Editing a minibinder against a bacterial enoyl-(acyl carrier protein) reductase

The starting design, an 85-residue minibinder, sat with its first strand and first helix against bacterial enoyl-(acyl carrier protein) reductase.

Target sequence: MTEISYIETACKHAVEGITKSAALEAASSGVRVNAVAPGPTDTGMLDRFTGSAERKAGLAAQVPLGRVGRPDEVARAIVFVASDAASFISGQIISVDGAKSAG

Starting binder: QHFRLPGRGWHIIFRPDRDDSGPPDIIIVKLYSDYARENERRSLEVARAFLREARRQGFSLRRIRSIEIFNDDGRLFRRMTDFAQ

A model of the two together, with the target as the first chain:
């Protein structure tokens, strides 16, 4: 395991802790705190590179749903979490990654 | 308490509103990977998609205080405010 991999793992855990701690602190004020964690996502940058099909296929192979996500799929999750439809959801990290993080 | 958001993914953090009379404000924060320039553009695309989807669903953009995008080293790359309809 490289030093970069240790840092990435520690940063992910720190974000989860910050989300939960902030949610606990803000709860008495009626304020909710959540995180949305996207997996590989098909952006305009990928479309501009000549090798983008090969790179996208490699990323898709890592995703159990068999494809990279779209920005609008992440965006819809963010809107839902921010909306009153999610009024009892706080302190959560919501992965939008085609089950990539479930394994 | 200052939110330092290292690592990957979108992190939605509601920060206290300085005006207590309205509904809770929403601050949407994104932290990015080692590819700061490419991921910054990806964050902007997702942020714009979020604003489009929020408008399409009738979610009030006035509830969004700011969208803050950080690079992987914890530096603020972009703060988006004053969202046009």
């Amino acid at each position: 395991m490289t030093e970069i991999s240790y840092i990435e793992t520690a940063c992910k855990h720190a974000v989860e802790g910050i989300t939960k701690s902030a949610a606990l602190e803000a709860a008495s004020s009626g304020v909710r705190v959540n995180a949305v964690a996207p997996g590989p996502t098909d952006t305009g940058m990928l479309d501009r590179f000549t090798g983008s099909a090969e790179r996208k296929a490699g990323l898709a192979a890592q995703v159990p749903l068999g494809r990279v996500g779209r920005p609008d799929e992440v965006a819809r999750a963010i809107v839902f979490v921010a909306s009153d439809a999610a009024s009892f959801i706080s302190g959560q990290i919501i992965s939008v990654d085609g089950a990539k993080s479930a394994g | 308490q200052h939110f330092r958001l290292p690592g990957r993914g979108w992190h939605i953090i509601f920060r206290p509103d300085r005006d207590d009379s309205g509904p809770p404000d929403i601050i949407i924060v994104k932290l990015y990977s080692d590819y700061a320039r490419e991921n910054e553009r990806r964050s902007l695309e997702v942020a714009r998609a979020f604003l489009r989807e929020a408008r399409r669903q009738g979610f009030s953009l006035r509830r969004i205080r700011s969208i803050e995008i950080f690079n992987d080293d914890g530096r603020l790359f972009r703060r988006m405010t004053d969202f046009a309809q």

Binder Trp10 and Ile12 formed backbone hydrogen bonds with a target strand at Val36 and Asn34. On the binder's helix, Phe50 lay against target Ala75, Ile78 and Val79, while Glu53 formed a salt bridge with target Arg76. All structures and effects of edits were computed predictions, not measurements.

The first mutant, I12M/F14Y/E45R, was expected to be a much weaker binder than the start. The original residues had touched target Ile78 and Val81, Arg32, and Thr43 and Gly44, respectively. No reliable pose emerged, and no single edit could be blamed.

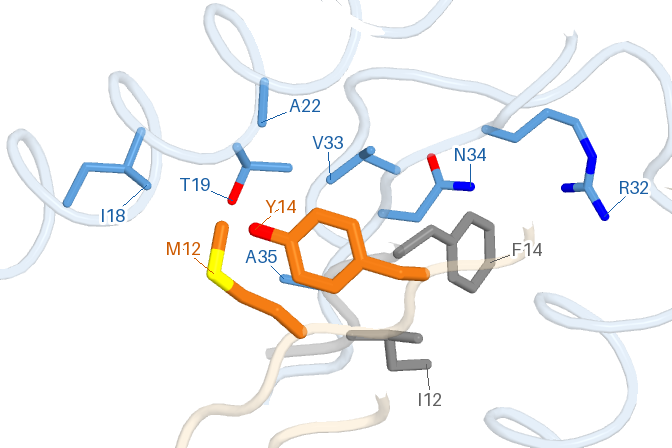
I12M and F14Y near target Arg32 to Ala35, with old side chains gray, new ones orange and target residues blue. These views use one predicted model apiece and draw its polar contacts as dashes; some don't hold up in repeat predictions, and the text doesn't count them.

E53N was also expected to bind far more weakly. The binder could no longer be placed with confidence, perhaps because the shorter, neutral asparagine could not replace glutamate's salt bridge to target Arg76.

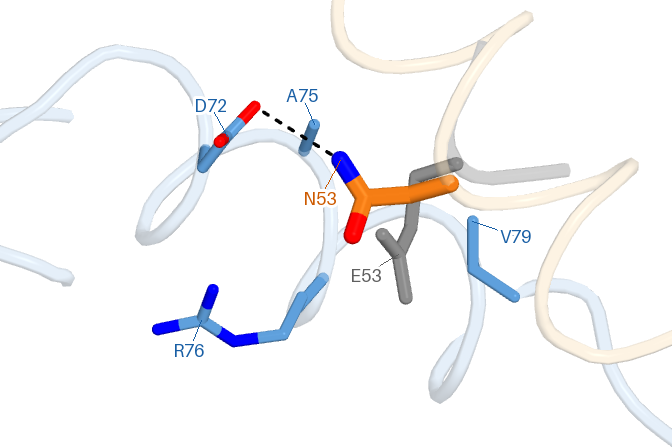
E53N beside target Ala75, Arg76 and Val79.

F50A was expected to be a weaker binder, though with some doubt. Alanine kept target Ala75 and Ile78 but lost Val79, suggesting that the ring covered this hydrophobic patch better. The pose shifted, and binder Ile26 began pairing with the target strand.

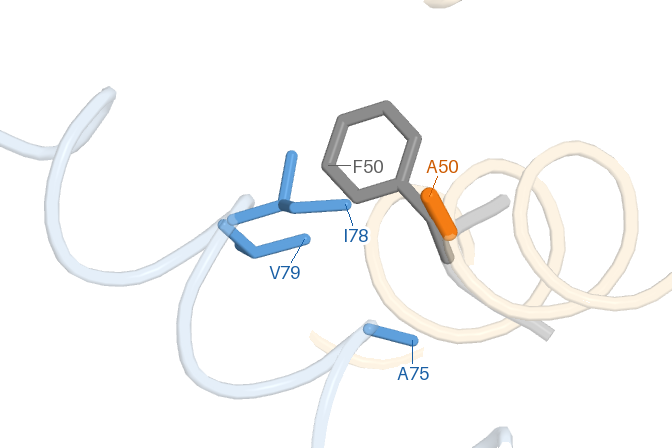
F50A beside target Ala75, Ile78 and Val79.

For Q1N/R41A/E53D, much weaker binding was predicted. Binder Gln1 had lacked a steady contact, and Arg41 had faced the like-charged target Arg48. Aspartate at 53 kept the charge but may have lacked the reach for target Arg76, although with combined edits and no dependable pose this remained a guess.

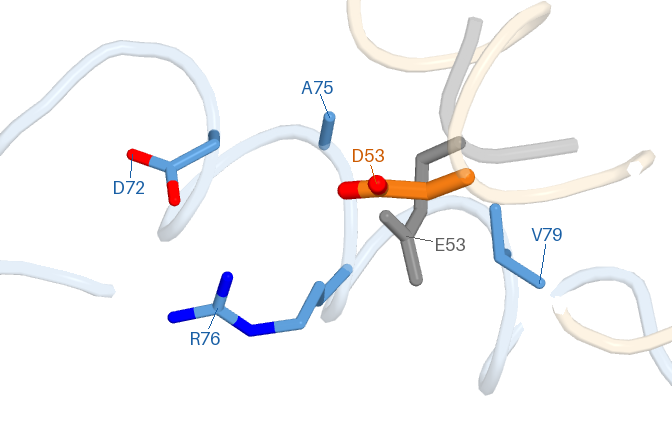
E53D beside target Ala75, Arg76 and Val79.

F14Y/R41K/A49R/A54S likewise gave a far weaker expected binder. Binder Ala49 had rested on target Pro71, where arginine might have been too bulky, but there was no trustworthy pose in which to check this.

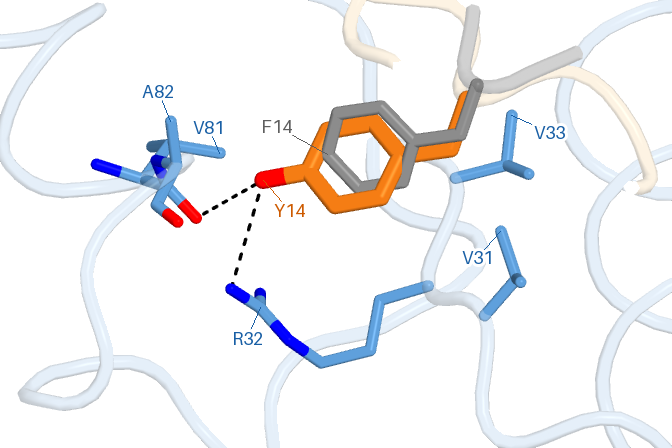
F14Y near target Arg32, Val81 and Ala82.

R8A/D25E/Y35K/R37E was expected to be a stronger binder and became the best design so far. Binder residue 8 left target Glu8 and grazed Val15, residue 25 began brushing target Val31 and Arg32, and residues 35 and 37 still had no steady partner. These light contacts explained little. The pose also moved: binder Trp10 lost its hold, while Phe14, Pro24 and Lys30 met target Ile78, Gly30 and Val15, respectively.

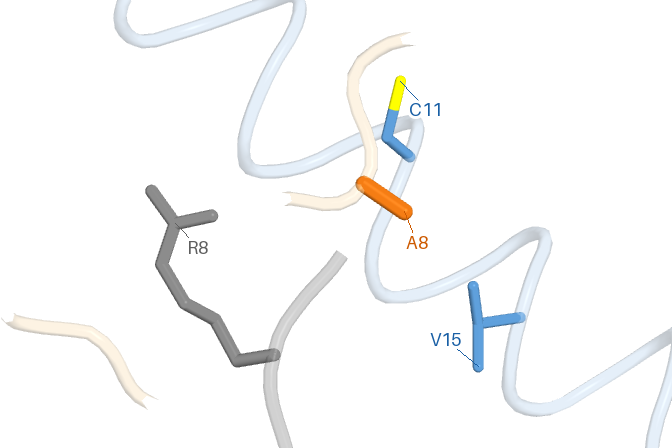
R8A near target Cys11 and Val15, with the old binder overlaid on the new pose.

Made on that design, I27V was expected to bind more weakly. Isoleucine had only grazed target Asn34, and valine made no lasting contact. The effect may have been indirect, since the binder shifted, regaining Trp10's pairing and surrendering the new contacts of Phe14, Pro24 and Lys30.

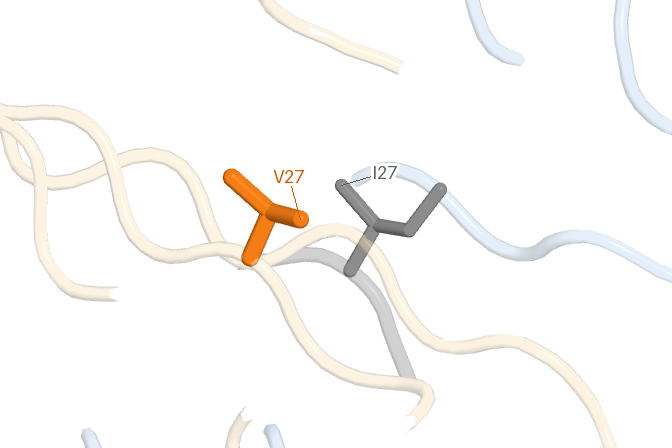
I27V, with the old binder overlaid on the new pose and no target residue near enough to draw.

A much weaker binder was expected from V29A. Neither side chain steadily touched the target, so direct contacts gave no explanation. Valine may have supported the binder's second strand, since the pose moved without it and binder Arg42 and Arg63 lost hydrogen bonds to the target backbone.

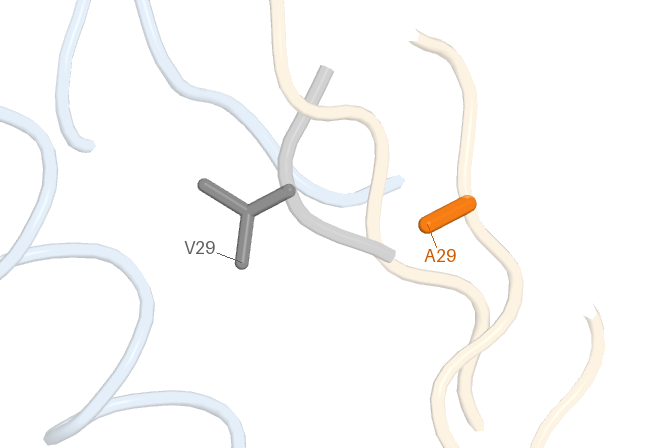
V29A, with the old binder overlaid on the new pose and no target residue near enough to draw.

E45A weakened the expected binding. Alanine retained target Thr43 and added Pro71, but the binder shifted and its Glu38 lost target Met45. The longer side chain perhaps helped seat the helix.

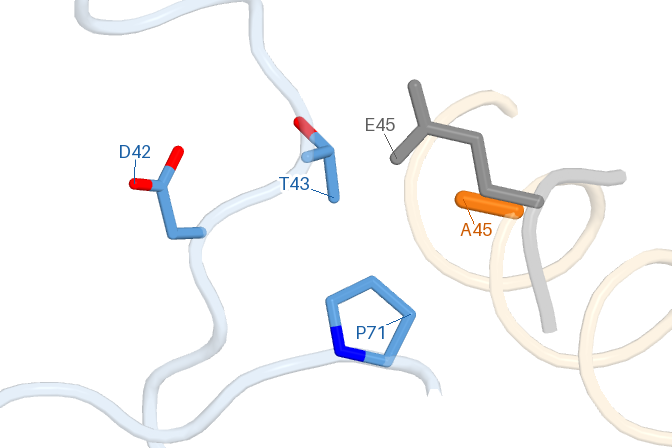
E45A beside target Asp42, Thr43 and Pro71.

I28L/Y32E/A54V was expected to be a far weaker binder. All three original residues had touched the target only lightly, so their contacts did not explain why no reliable pose remained.

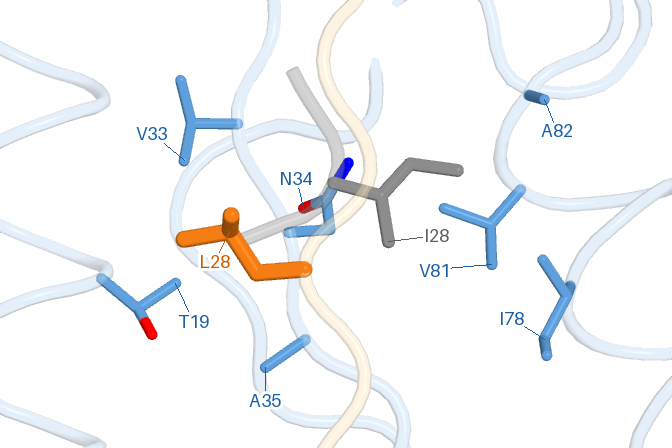
I28L near target Val33, Asn34 and Ala35.

With A8R/E25D/L31F, a stronger binder was expected, and it became the best design so far. Two edits restored starting residues: Arg8 skimmed target Ile4, Ile7 and Cys11, and Asp25 settled against target Arg32 and Ala82. Binder Phe31 rested on target Pro38, which leucine had scarcely reached, a plausible gain because aromatic rings pack well against proline. Binder Arg41 also parted from the like-charged target Arg48.

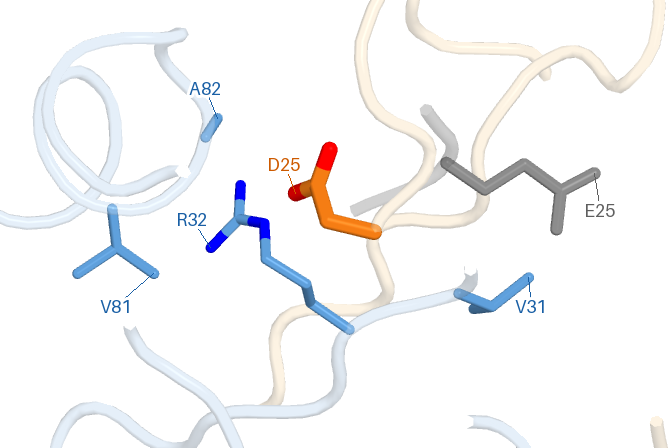
E25D near target Arg32 and Ala82, with the old binder overlaid on the new pose.

F14I/I27E/S33A/E38K was expected to bind far more weakly than this new design. Binder Ile27 had by now nestled against target Ile78, Val81 and Ala82, a nonpolar patch that glutamate abandoned. E38K turned a salt bridge with target Arg55 into a meeting of like charges. Either could have contributed. The binder adopted a different pose, with Ile14 pairing with target Arg32 and Ala33 making no steady contact.

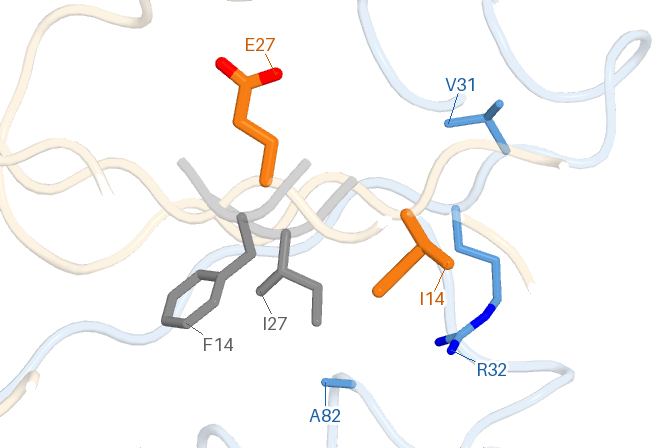
F14I and I27E near target Val31, Arg32 and Ala82, with the old binder overlaid on the new pose.

E53L produced a much weaker expected binder. Leucine touched target Arg76 and Val79 just as glutamate had, but the pose shifted and binder Glu38 lost its bridge to target Arg55. Glu53 had no salt bridge in the best design so far, yet its charge may still have helped near target Arg76.

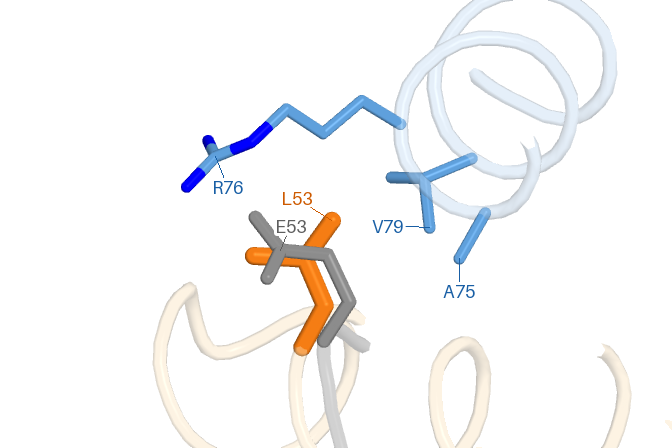
E53L beside target Ala75, Arg76 and Val79.

The prediction for R8F/D25M/I27Y/E45K was far weaker binding. Binder Phe8 found target Ala14 and Lys45 kept its predecessor's partners, but Met25 lost target Arg32 and Tyr27 lost target Ile78. Removing the acid and enlarging residue 27 may both have unsettled the second strand.

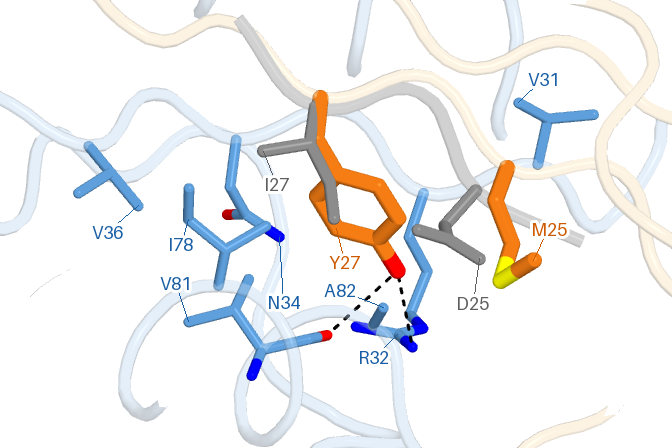
I27Y and D25M near target Arg32, Ile78, Val81 and Ala82.

F3L/P24A/Y32F/E53L, too, was expected to be a much weaker binder. Binder residue 3 lost target Ile18, residue 24 kept its contacts, and residues 32 and 53 added target Val15 and Ala75, respectively. E53L, already damaging alone, was the likeliest cause.

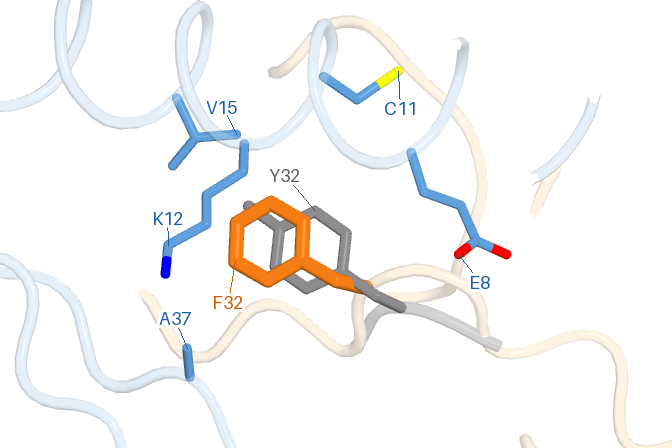
Y32F beside target Cys11, Lys12 and Val15.

D25E on its own was expected to bind more weakly. Aspartate had lain against target Arg32 and Ala82, whereas glutamate merely brushed target Val31 and Arg32. With charge unchanged, the shorter acid apparently fitted better, so the earlier mutant containing D25E may have improved despite it.

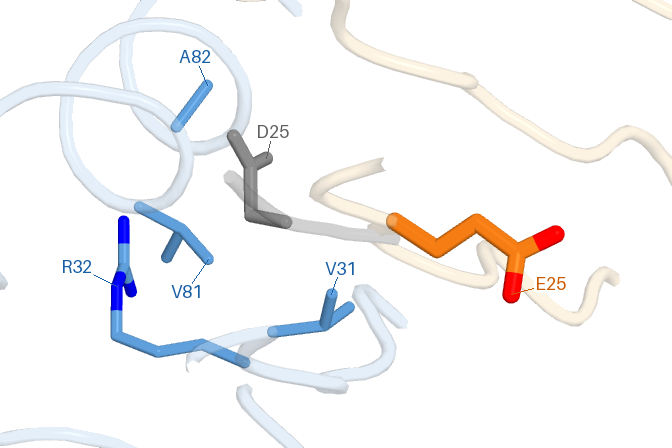
D25E beside target Val31, Arg32 and Ala82.

V29P/K30S/R42A was expected to be a far weaker binder. Residue 29 lost target Ile78, residue 30 lost target Val15 and its backbone pairing with Val36, and residue 42 lost its hydrogen bond to target Gly39. Proline lacks a backbone NH and may have distorted the strand, though it was not tried alone.

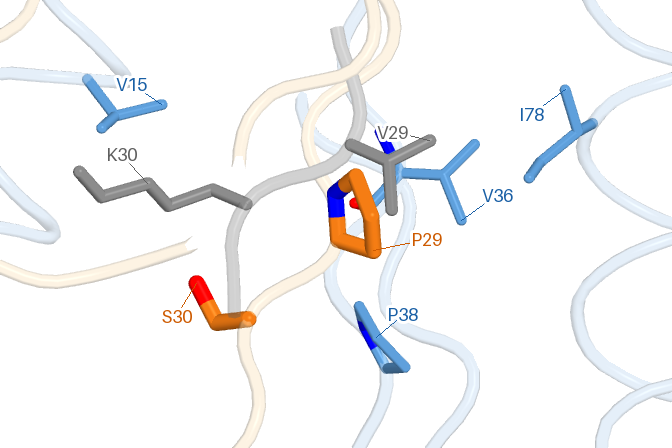
V29P and K30S near target Val15, Val36, Pro38 and Ile78.

From P16V, a stronger binder was expected, and the edit was kept. Proline had made no steady contact, while valine reached target Ala82. Nearby, binder Arg18 gained a hydrogen bond to the backbone of target Ser29, and Pro23 met target Val31. Added packing and a freer backbone may have outweighed the losses, which included binder Lys30's pairing with target Val36.

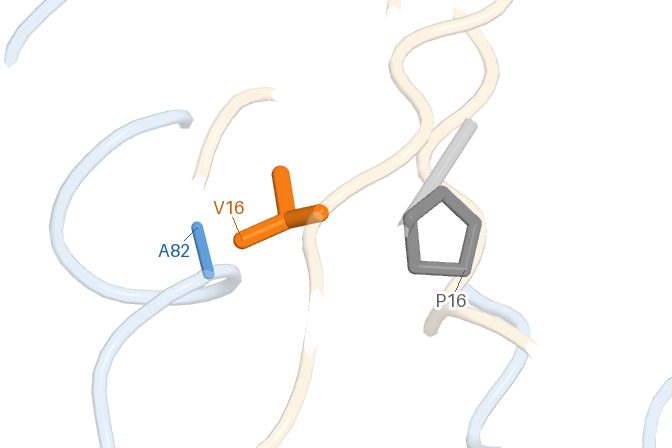
P16V beside target Ala82.

This mutant was the best overall. It differed from the start by P16V/L31F/Y35K/R37E and was expected to be a much stronger binder, with a confidently predicted interface.

Final binder: QHFRLPGRGWHIIFRVDRDDSGPPDIIIVKFYSDKAEENERRSLEVARAFLREARRQGFSLRRIRSIEIFNDDGRLFRRMTDFAQ

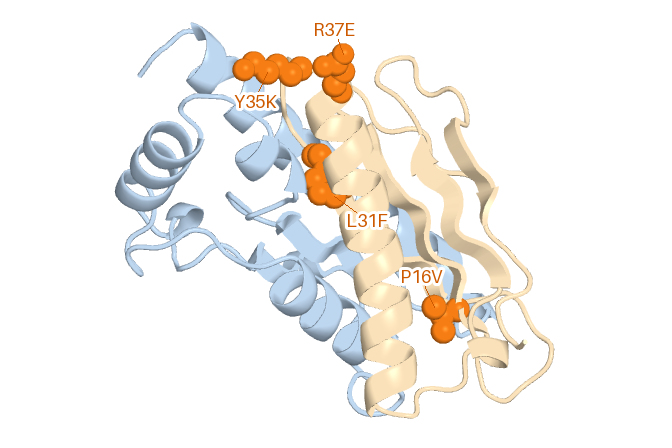
The final complex, with the target pale blue, the binder pale orange and side chains that differ from the start as orange spheres.

The predictions favored a binder that paired with the target's strand and covered the neighboring hydrophobic helix. In the final pose the binder's second strand did the pairing, with Ile26 and Ile28 bonded to target Arg32, Asn34 and Val36. Nonpolar side chains at binder positions 14, 16, 27, 29, 50 and 59 covered the target surface from Ile78 to Ala82, and an aromatic ring at 31 met target Pro38.

Around this core, the predictions favored acids of particular lengths: aspartate at binder position 25 for target Arg32 and glutamate at 53 for target Arg76. Binder Glu38 added a bridge to target Arg55. Single edits argued against replacing binder Glu53, lengthening Asp25, or trimming Ile27, Val29, Glu45 and probably Phe50. Combined edits warned, less directly, against charge at 27, proline at 29 and a positive residue at 38 or 45.